Editing a nanobody against a bacterial Ig-like domain-containing protein

The starting design is a 122-residue nanobody (VHH), modelled against a bacterial Ig-like domain-containing protein, or possibly just one domain of it.

Target sequence: MVISIKRGDKFPVTFTVNHDLASATTRLIVRHLTRDGVFAQLAHTVTDAATGQVRYNLDGTWAIGKHYIELEITQAGEIRTAPSVDQFVIRIVEDLDTH

Starting nanobody: QVQLVESGGGVVQAGGSLRLSCAASGSVSSIESMAWYRQAPGNVRRLVAAITVRNGGTNYEDSVRGRFTISRDNAENTVSLQMNSLKPEDTAIYYCNVDLKSYSGRYRPASWGQGTQVTVSS

Modelled complex:
Amino acid sequence: MVISIKRGDKFPVTFTVNHDLASATTRLIVRHLTRDGVFAQLAHTVTDAATGQVRYNLDGTWAIGKHYIELEITQAGEIRTAPSVDQFVIRIVEDLDTH
Amino acid sequence: QVQLVESGGGVVQAGGSLRLSCAASGSVSSIESMAWYRQAPGNVRRLVAAITVRNGGTNYEDSVRGRFTISRDNAENTVSLQMNSLKPEDTAIYYCNVDLKSYSGRYRPASWGQGTQVTVSS
């Protein structure tokens, strides 16, 4: 899933993983694939643990480009990454895109 | 391999301040981000604050924004959390965490420290 957001905009992003998070530690990780492998851990809320719903408030400080978002789930001593197939992508764009 | 040692926890009155410190050692050149998490009794660990090594970018849980400041010492691979205006709700075990450089996400898994207790009395 790809969301395009103008640089500087603050925006709540909600996504759902198909996994029960009730007893899980979650880490929301940003990788900027087109730049030097920049990681960030993001402040986030598990808004519905049973369905795996997570919310992140974008703070307007991200660089132009594609940012790949992954949820790391630690549960019962095991670590998994979601989504496992389709990555969630936030694309930061300039206000005056050209055609 | 990265080892993490947390320090600076303790007991403080509401409205007080504490500074947590986390020293990283071992393969520290692979660290991409450092963070503080906390775990209150009966709850899971949740992110408090994070800092990205390369660009110094920070982000905070909403409940601590404006009260807590994460900072990193580039020379010593140390991350600190300055906690001001502490509230009883901030009572928890605080854990240091790092992410390691890897686009695959499974090449160098994240490390956790042992935790340091913070208790805020009303």
């Amino acid at each position: 899933m790809v969301i395009s957001i103008k640089r500087g905009d603050k925006f709540p992003v909600t996504f759902t993983v198909n996994h029960d998070l009730a007893s899980a530690t979650t880490r929301l990780i940003v990788r900027h694939l087109t730049r030097d492998g920049v990681f960030a851990q993001l402040a986030h809320t598990v808004t519905d643990a049973a369905t795996g719903q997570v919310r992140y408030n974008l703070d307007g400080t991200w660089a132009i480009g594609k940012h790949y978002i992954e949820l790391e789930i630690t549960q019962a001593g095991e670590i998994r990454t979601a989504p496992s197939v389709d990555q969630f992508v936030i694309r930061i764009v300039e206000d005056l895109d050209t055609h | 391999q990265v080892q993490l040692v947390e320090s600076g926890g303790g007991v403080v009155q509401a409205g007080g301040s504490l500074r947590l410190s986390c020293a990283a050692s071992g393969s520290v050149s692979s660290i991409e981000s450092m963070a503080w998490y906390r775990q209150a009794p009966g709850n899971v660990r949740r992110l408090v604050a994070a800092i990205t090594v390369r660009n110094g970018g920070t982000n905070y849980e909403d409940s601590v924004r404006g009260r807590f400041t994460i900072s990193r010492d580039n020379a010593e691979n140390t991350v600190s959390l300055q906690m001001n205006s502490l509230k009883p709700e901030d009572t928890a075990i605080y854990y240091c965490n790092v992410d390691l450089k890897s686009y695959s996400g499974r090449y160098r898994p994240a490390s956790w420290g042992q935790g340091t207790q913070v208790t805020v009395s009303s």

Numbering runs sequentially along each chain and follows no antibody scheme. Every structure and outcome here is computed, and no affinity is measured.

The nanobody uses its framework as well as its CDRs. Binder Y37, N97 and D99 hydrogen-bond to target Q41, and D99 also forms a salt bridge with target R27, which lies against binder Y37 and W112. Both target residues sit in strands. Binder E32, T52 and R54 meet the target loop running from D36 to F39, while binder L47 and N59 cover target L42 and A43. Binder V44 and R46 reach the target's S23–A24 loop, and binder D62 hydrogen-bonds to target N57.

All edits are to the binder. Each mutant is built on, and compared with, the best design so far, which I call the incumbent.

1. The edit is A110P in CDR3, where the alanine only grazes target R27. This mutant is thought to leave the binder far less able to bind the target, so the starting design stays. The model cannot place it with confidence. Proline restricts the backbone and may distort the loop in this sequence, but there are no contacts to check that against.

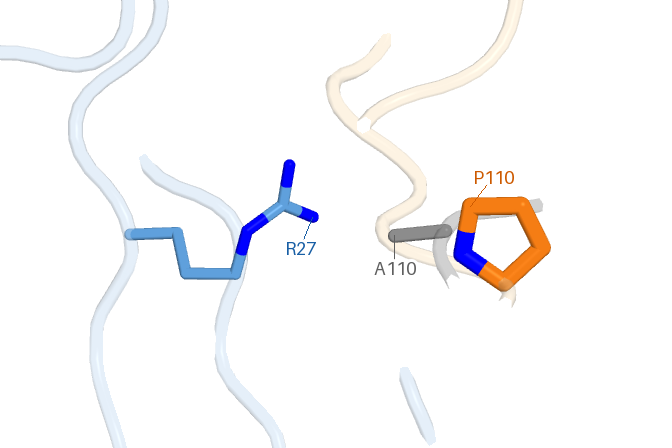
A110P beside target R27, overlaid on the incumbent's pose, with the old side chain gray, the new one orange and target residues blue, as in all the close-ups. Each close-up shows one of several predicted models, with close polar atoms joined by dashes; the text counts only contacts that most of the models share.

2. This mutant pairs E32I in CDR1 with A110P. The glutamate lies against target F39, and the alanine is at the edge of target R27. The binding outlook is likely positive, and both edits enter the incumbent. I32 keeps the F39 contact, P110 rests on R27, and binder S33 and D99 now touch F39 too. Since proline alone fares badly, E32I makes the difference in this background, plausibly because a hydrocarbon suits an aromatic ring better than a carboxylate does. Whether the proline adds anything is unresolved.

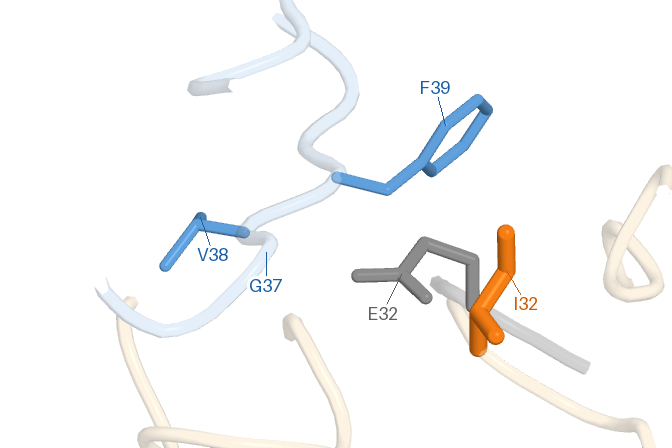
E32I with target G37, V38 and F39.

3. Next is Y107R in CDR3. The tyrosine hydrogen-bonds to target E72 and leans on both E72 and I79. Binding is expected to increase relative to the incumbent, and R107 is carried forward. The arginine forms salt bridges with target E70 and E72. It also comes near the positive target R27, but pairing with two acids apparently outweighs that repulsion.

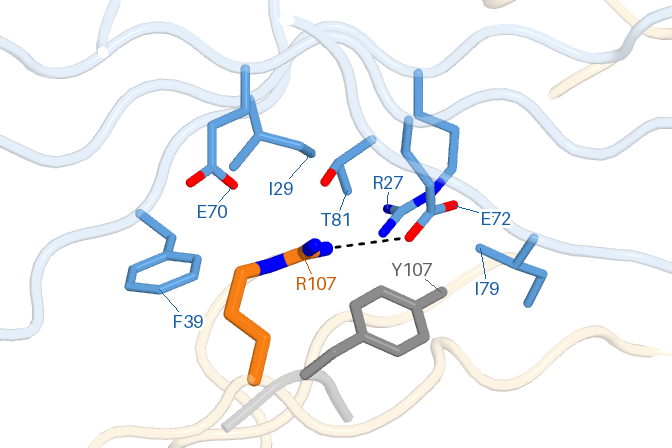
Y107R among target R27, I29, F39, E70, E72, I79 and T81.

4. The edits are S33L, D99E, R107K and P110R. Binder S33 and D99 hydrogen-bond to target Q41, D99 pairs with target R27, R107 bridges target E70 and E72, and P110 touches R27 and E72. Predicted affinity stands far below the incumbent's, and no reliable placement emerges. D99E and R107K preserve charge but change reach, leucine cannot hydrogen-bond through its side chain, and R110 would put another positive charge near R27. Any of these could be responsible.

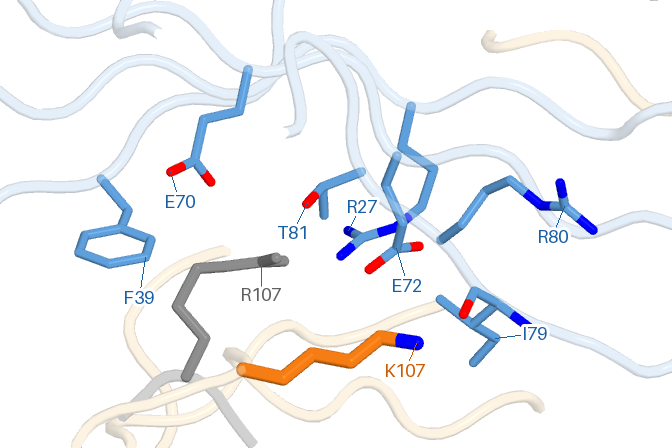
R107K overlaid on the incumbent's pose, with target R27, F39, E70, E72, I79 and T81 among the residues drawn.

5. Here T52W in CDR2 comes with P110K. The threonine hydrogen-bonds to the backbone of target F39, and the proline sits against target R27 and E72. The modelled interaction suffers badly, and the incumbent stays. The complex is too uncertain to read. Tryptophan may crowd the F39 loop and lysine may be repelled by R27, but the two effects cannot be separated.

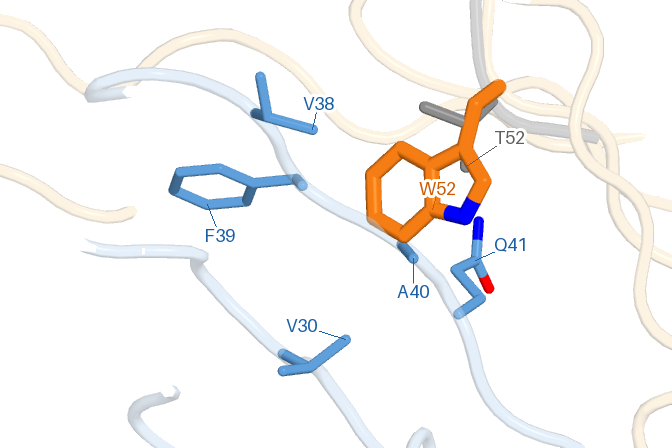
T52W overlaid on the incumbent's pose, near target V30, V38, F39, A40 and Q41.

6. This mutant combines I32A, S33T, N59R and D99T. Binder I32 contacts target F39, N59 contacts target L42, S33 and D99 bond to target Q41, and D99 pairs with target R27. The result is thought to be far less able to bind, and is dropped. With no dependable geometry, I can only suspect the lost charge at 99, the smaller surface at 32 or the added bulk at 59.

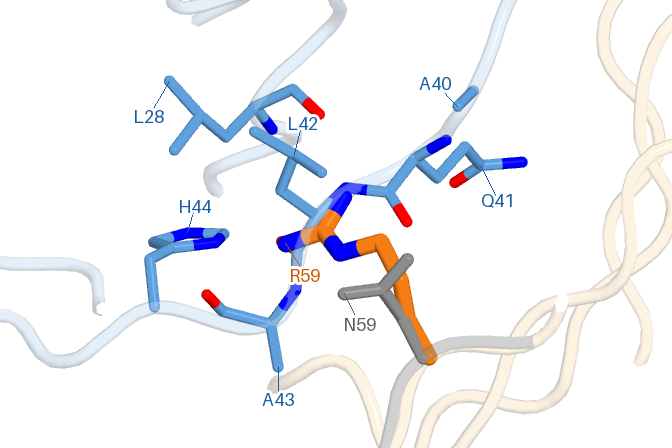
N59R overlaid on the incumbent's pose, near target L28 and A40 through H44.

7. S33N alone changes the CDR1 serine that hydrogen-bonds to target Q41. The binding outlook is likely neutral, so the incumbent keeps serine. N33 retains that bond, lies against Q41 and adds a bond to the target F39 backbone, while binder N59 picks up target A43. However, binder T52 loses its own bond to F39, and binder L47 loses target L42. It looks like an even trade.

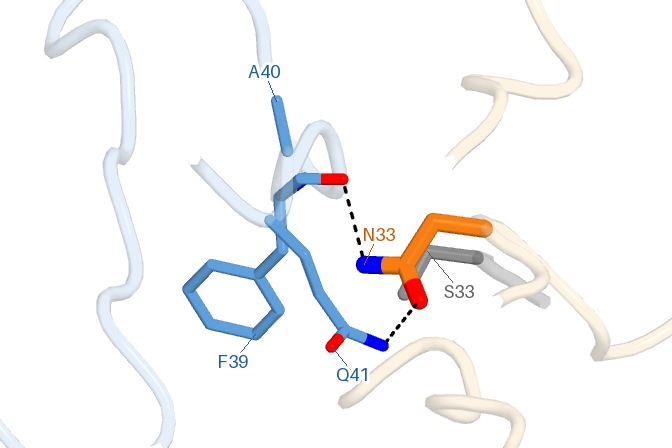
S33N with target F39, A40 and Q41.

8. The edits are M34Q, T52F, N59M and D99H. Binder M34 only brushes target Q41, T52 bonds to the target F39 backbone, N59 touches target L42, and D99 engages target R27 and Q41. Binding is expected to fall sharply relative to the incumbent, which stays. The model finds no convincing arrangement. Removing the acid at 99 and putting a ring at 52 are both plausible causes, though neither is isolated.

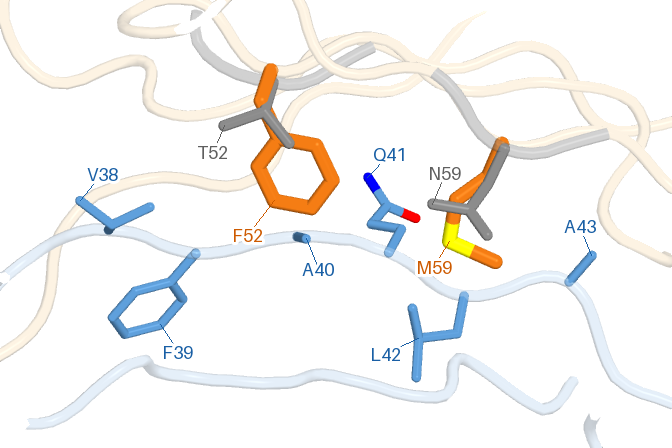
N59M and T52F overlaid on the incumbent's pose, along target V38 through A43.

9. This mutant carries V28T, S33N, N55S and N59S. Binder V28 in CDR1 and N55 in CDR2 have no lasting contact with the target, while S33 bonds to target Q41 and N59 touches target L42. Predicted affinity stands above the incumbent's, and all four edits are kept.

N33 again bonds to Q41 and the F39 backbone, with binder T52 again losing its F39 bond. S59 keeps L42 and bonds to the target A43 backbone. T28 and S55 still make no regular contact. Binder I32 gains target V38 and binder K101 gains target G37, although binder R54 now approaches the similarly charged target R35. S33N alone is neutral, so the gain seems to need at least one of its companions. S59 is the obvious candidate, but indirect effects on loop shape are possible.

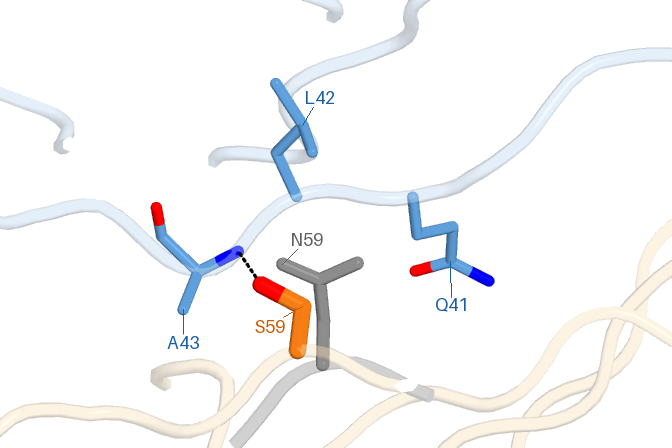
N59S with target Q41, L42 and A43.

10. The edits are I32E, N33S, R54P and P110A. Binder I32 covers target V38 and F39, N33 bonds to target F39 and Q41, R54 is near target R35, and P110 rests on target R27. The predicted interaction suffers heavily, and the incumbent stays. E32 keeps only F39, S33 keeps only its Q41 bond, and A110 hardly reaches R27. P54 touches V38, but binder K101 and S102 both lose target G37, including a backbone-to-backbone hydrogen bond from S102. A looser hold on this target loop probably outweighs any relief from separating the two arginines.

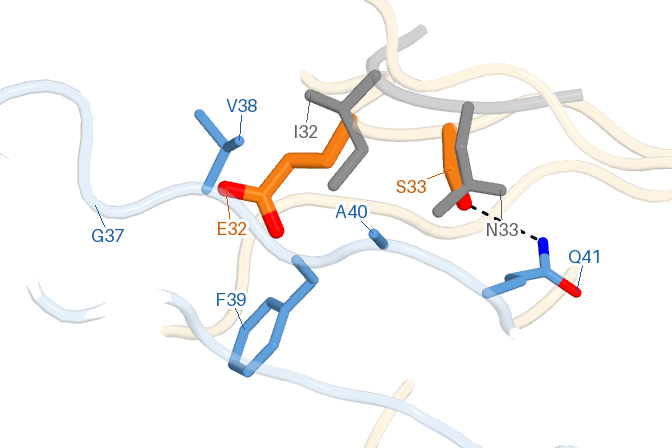
I32E and N33S with target G37 through Q41.

11. D99L alone replaces the CDR3 aspartate that pairs with target R27, bonds to target Q41 and touches target F39. This mutant is thought to be far less able to bind, and is not kept. Leucine does fit against target I29, F39 and A40, and a few contacts appear elsewhere, including one from the binder V98 backbone to R27. But both polar interactions at 99 vanish, binder I32 loses target V38, and binder N33 loses its F39 bond. Extra hydrophobic contact apparently cannot replace a carboxylate serving both R27 and Q41.

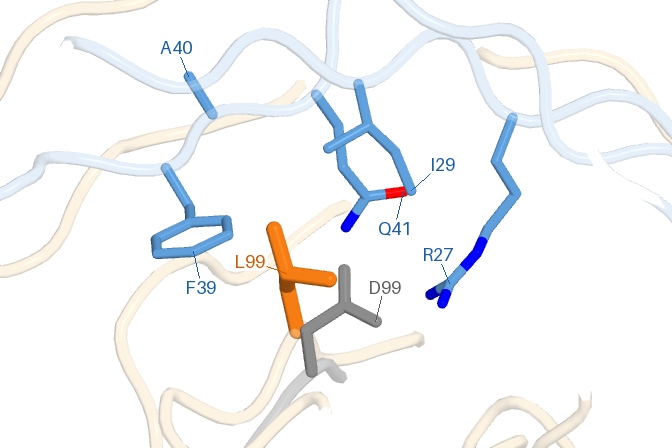
D99L with target R27, I29, F39, A40 and Q41.

12. N33I comes with S59N. Binder N33 bonds to target Q41 and the F39 backbone, while S59 touches target L42 and bonds to the A43 backbone. The binding outlook is likely strongly negative, so nothing changes. No trustworthy complex is produced. N59 is tolerated alongside N33 in mutant 7, which points suspicion at isoleucine, whose side chain can make neither hydrogen bond.

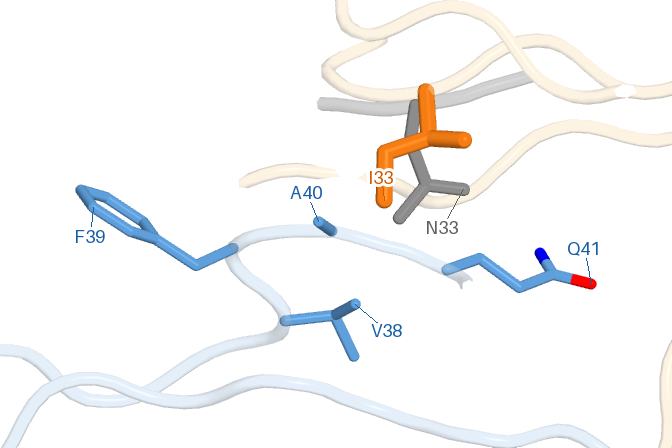
N33I with target V38, F39, A40 and Q41.

13. Both edits here, N97T and K101N, are in CDR3. Binder N97 hydrogen-bonds to target R27 and Q41, and K101 lies against target G37. Binding is expected to drop steeply relative to the incumbent, and the mutant is set aside. Its position on the target is unresolved. Threonine may be too short to link R27 and Q41, though the change at 101 could also matter.

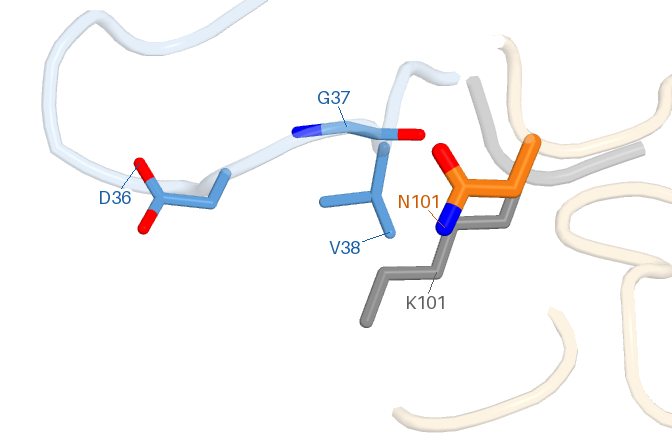
K101N overlaid on the incumbent's pose, near target D36, G37 and V38.

14. N33D alone swaps an amide for a similarly shaped acid, where the asparagine bonds to target Q41 and the F39 backbone. Predicted affinity stands far below the incumbent's, so N33 stays. The model settles on no clear binding mode. Serine and asparagine can both donate a hydrogen bond, whereas charged aspartate cannot, and it might also be repelled by binder D99, which shares Q41.

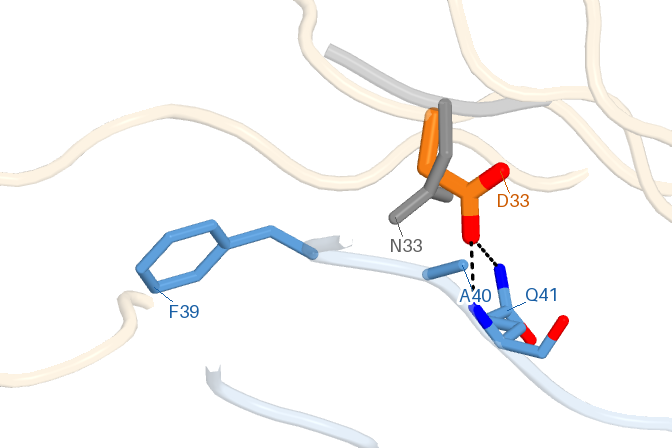
N33D with target F39, A40 and Q41.

15. The edits are D99F and P110A. Binder D99 engages target R27, F39 and Q41, and P110 touches R27. The modelled interaction suffers greatly, and the incumbent stands. There is no credible complex to inspect. The result agrees with D99L, since a nonpolar side chain again replaces the acid, but losing the proline may contribute.

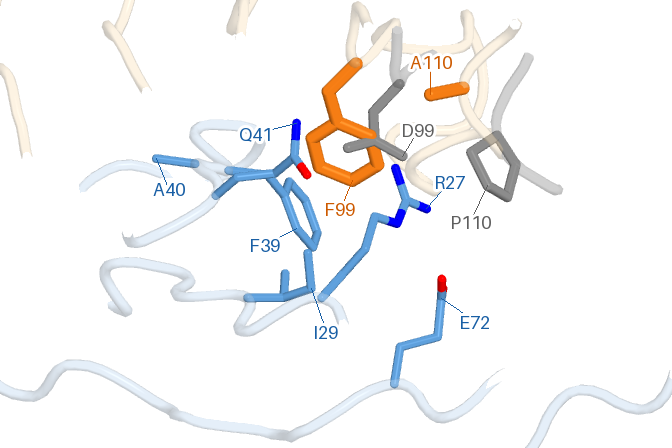
D99F and P110A with target R27, I29, F39, A40, Q41 and E72.

16. This mutant combines A50G, N97Y, R107L and P110Y. Binder A50 touches target Q41, N97 bonds to target R27 and Q41, and P110 touches R27. R107 bridges target E70 and E72 and, in this incumbent, also lies along target I29 and F39. The mutant is thought to be far less able to bind, and is discarded. It cannot be placed reliably. Lost salt bridges and two bulky rings near R27 are each reasonable explanations.

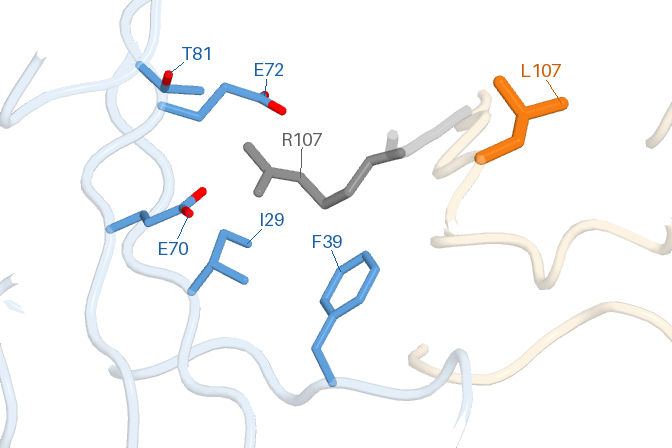
R107L overlaid on the incumbent's pose, near target I29, F39, E70, E72 and T81.

17. S59M comes with R107G. The serine contacts target L42 and the A43 backbone, and the arginine reaches target I29, F39, E70 and E72. The binding outlook is likely very negative, and the incumbent stays. The predicted placement is again uncertain. Glycine removes every side-chain contact at 107 and may loosen CDR3, while methionine lacks serine's hydroxyl, so the cost could come from either site.

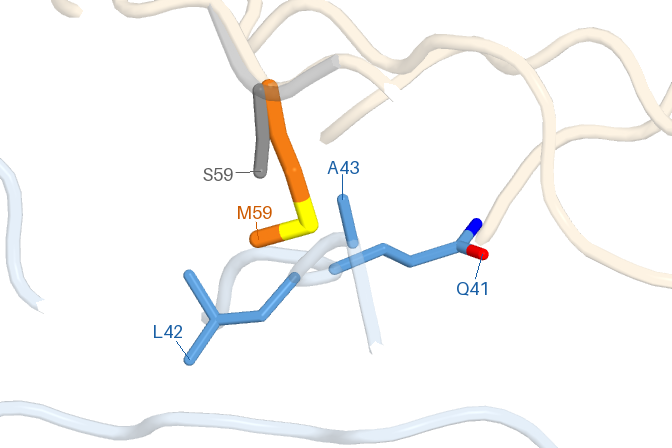
S59M overlaid on the incumbent's pose, near target Q41, L42 and A43.

18. R107Y alone restores the original tyrosine in place of the arginine that bridges target E70 and E72 and touches I29 and F39. Binding is expected to decrease relative to the incumbent, so arginine stays. Tyrosine returns to target E72 and I79, with a hydrogen bond to E72 but no salt bridges. Binder L47 gains target Q41, but binder R45 loses target T25, and binder K101 and S102 lose target G37. Together with mutant 3, this supports arginine in two backgrounds, probably for its charge and reach.

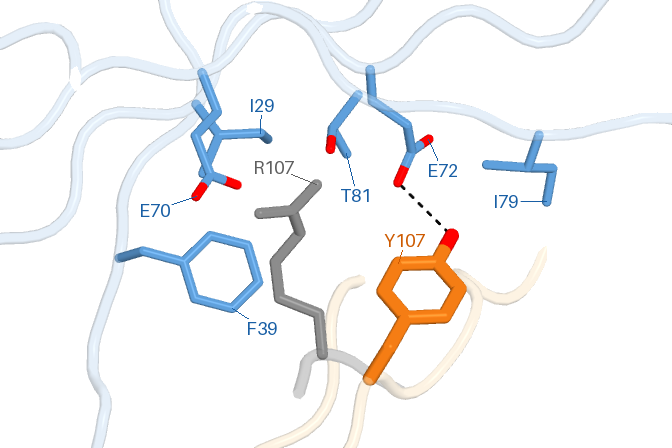
R107Y with target I29, F39, E70, E72, I79 and T81.

The best design overall is mutant 9, which carries V28T, E32I, S33N, N55S, N59S, Y107R and A110P. It is predicted to bind far better than the starting design, although its modelled interface is only moderately confident.

Final nanobody: QVQLVESGGGVVQAGGSLRLSCAASGSTSSIINMAWYRQAPGNVRRLVAAITVRSGGTSYEDSVRGRFTISRDNAENTVSLQMNSLKPEDTAIYYCNVDLKSYSGRRRPPSWGQGTQVTVSS

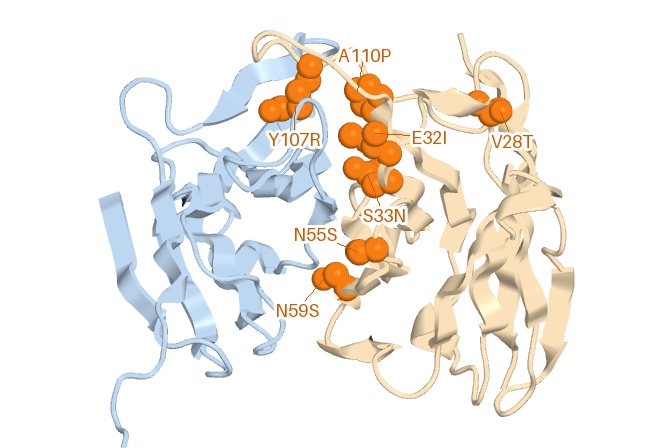
The whole final complex, with the target pale blue, the binder pale orange and the side chains that differ from the start as orange spheres.

For this target, the predictions favor a polar centre around its R27 and Q41. That means aspartate at binder 99 and a small hydrogen-bond donor at 33, either asparagine or serine, with binder N97 and Y37 completing the network. They also favor arginine at binder 107 for target E70 and E72, and a hydrophobic isoleucine at 32 against target V38 and F39.

Serine at binder 59 suits the target A43 backbone, though its contribution is never isolated. Proline at 110 appears in every improved design but is predicted to be harmful as a lone edit to the start. The framework contacts from binder Y37, V44, R45, R46, L47, D62 and W112 help carry the final interface, but no edit tests them.

The clearest things to avoid, by these predictions, are a nonpolar residue at 99, an acid at 33 and giving up the arginine at 107. Bulky residues at 52, 59, 97 and 110, positive charge at 110 and hydrophobic residues at 33 also look unfavorable, but that evidence comes only from mutants with several edits.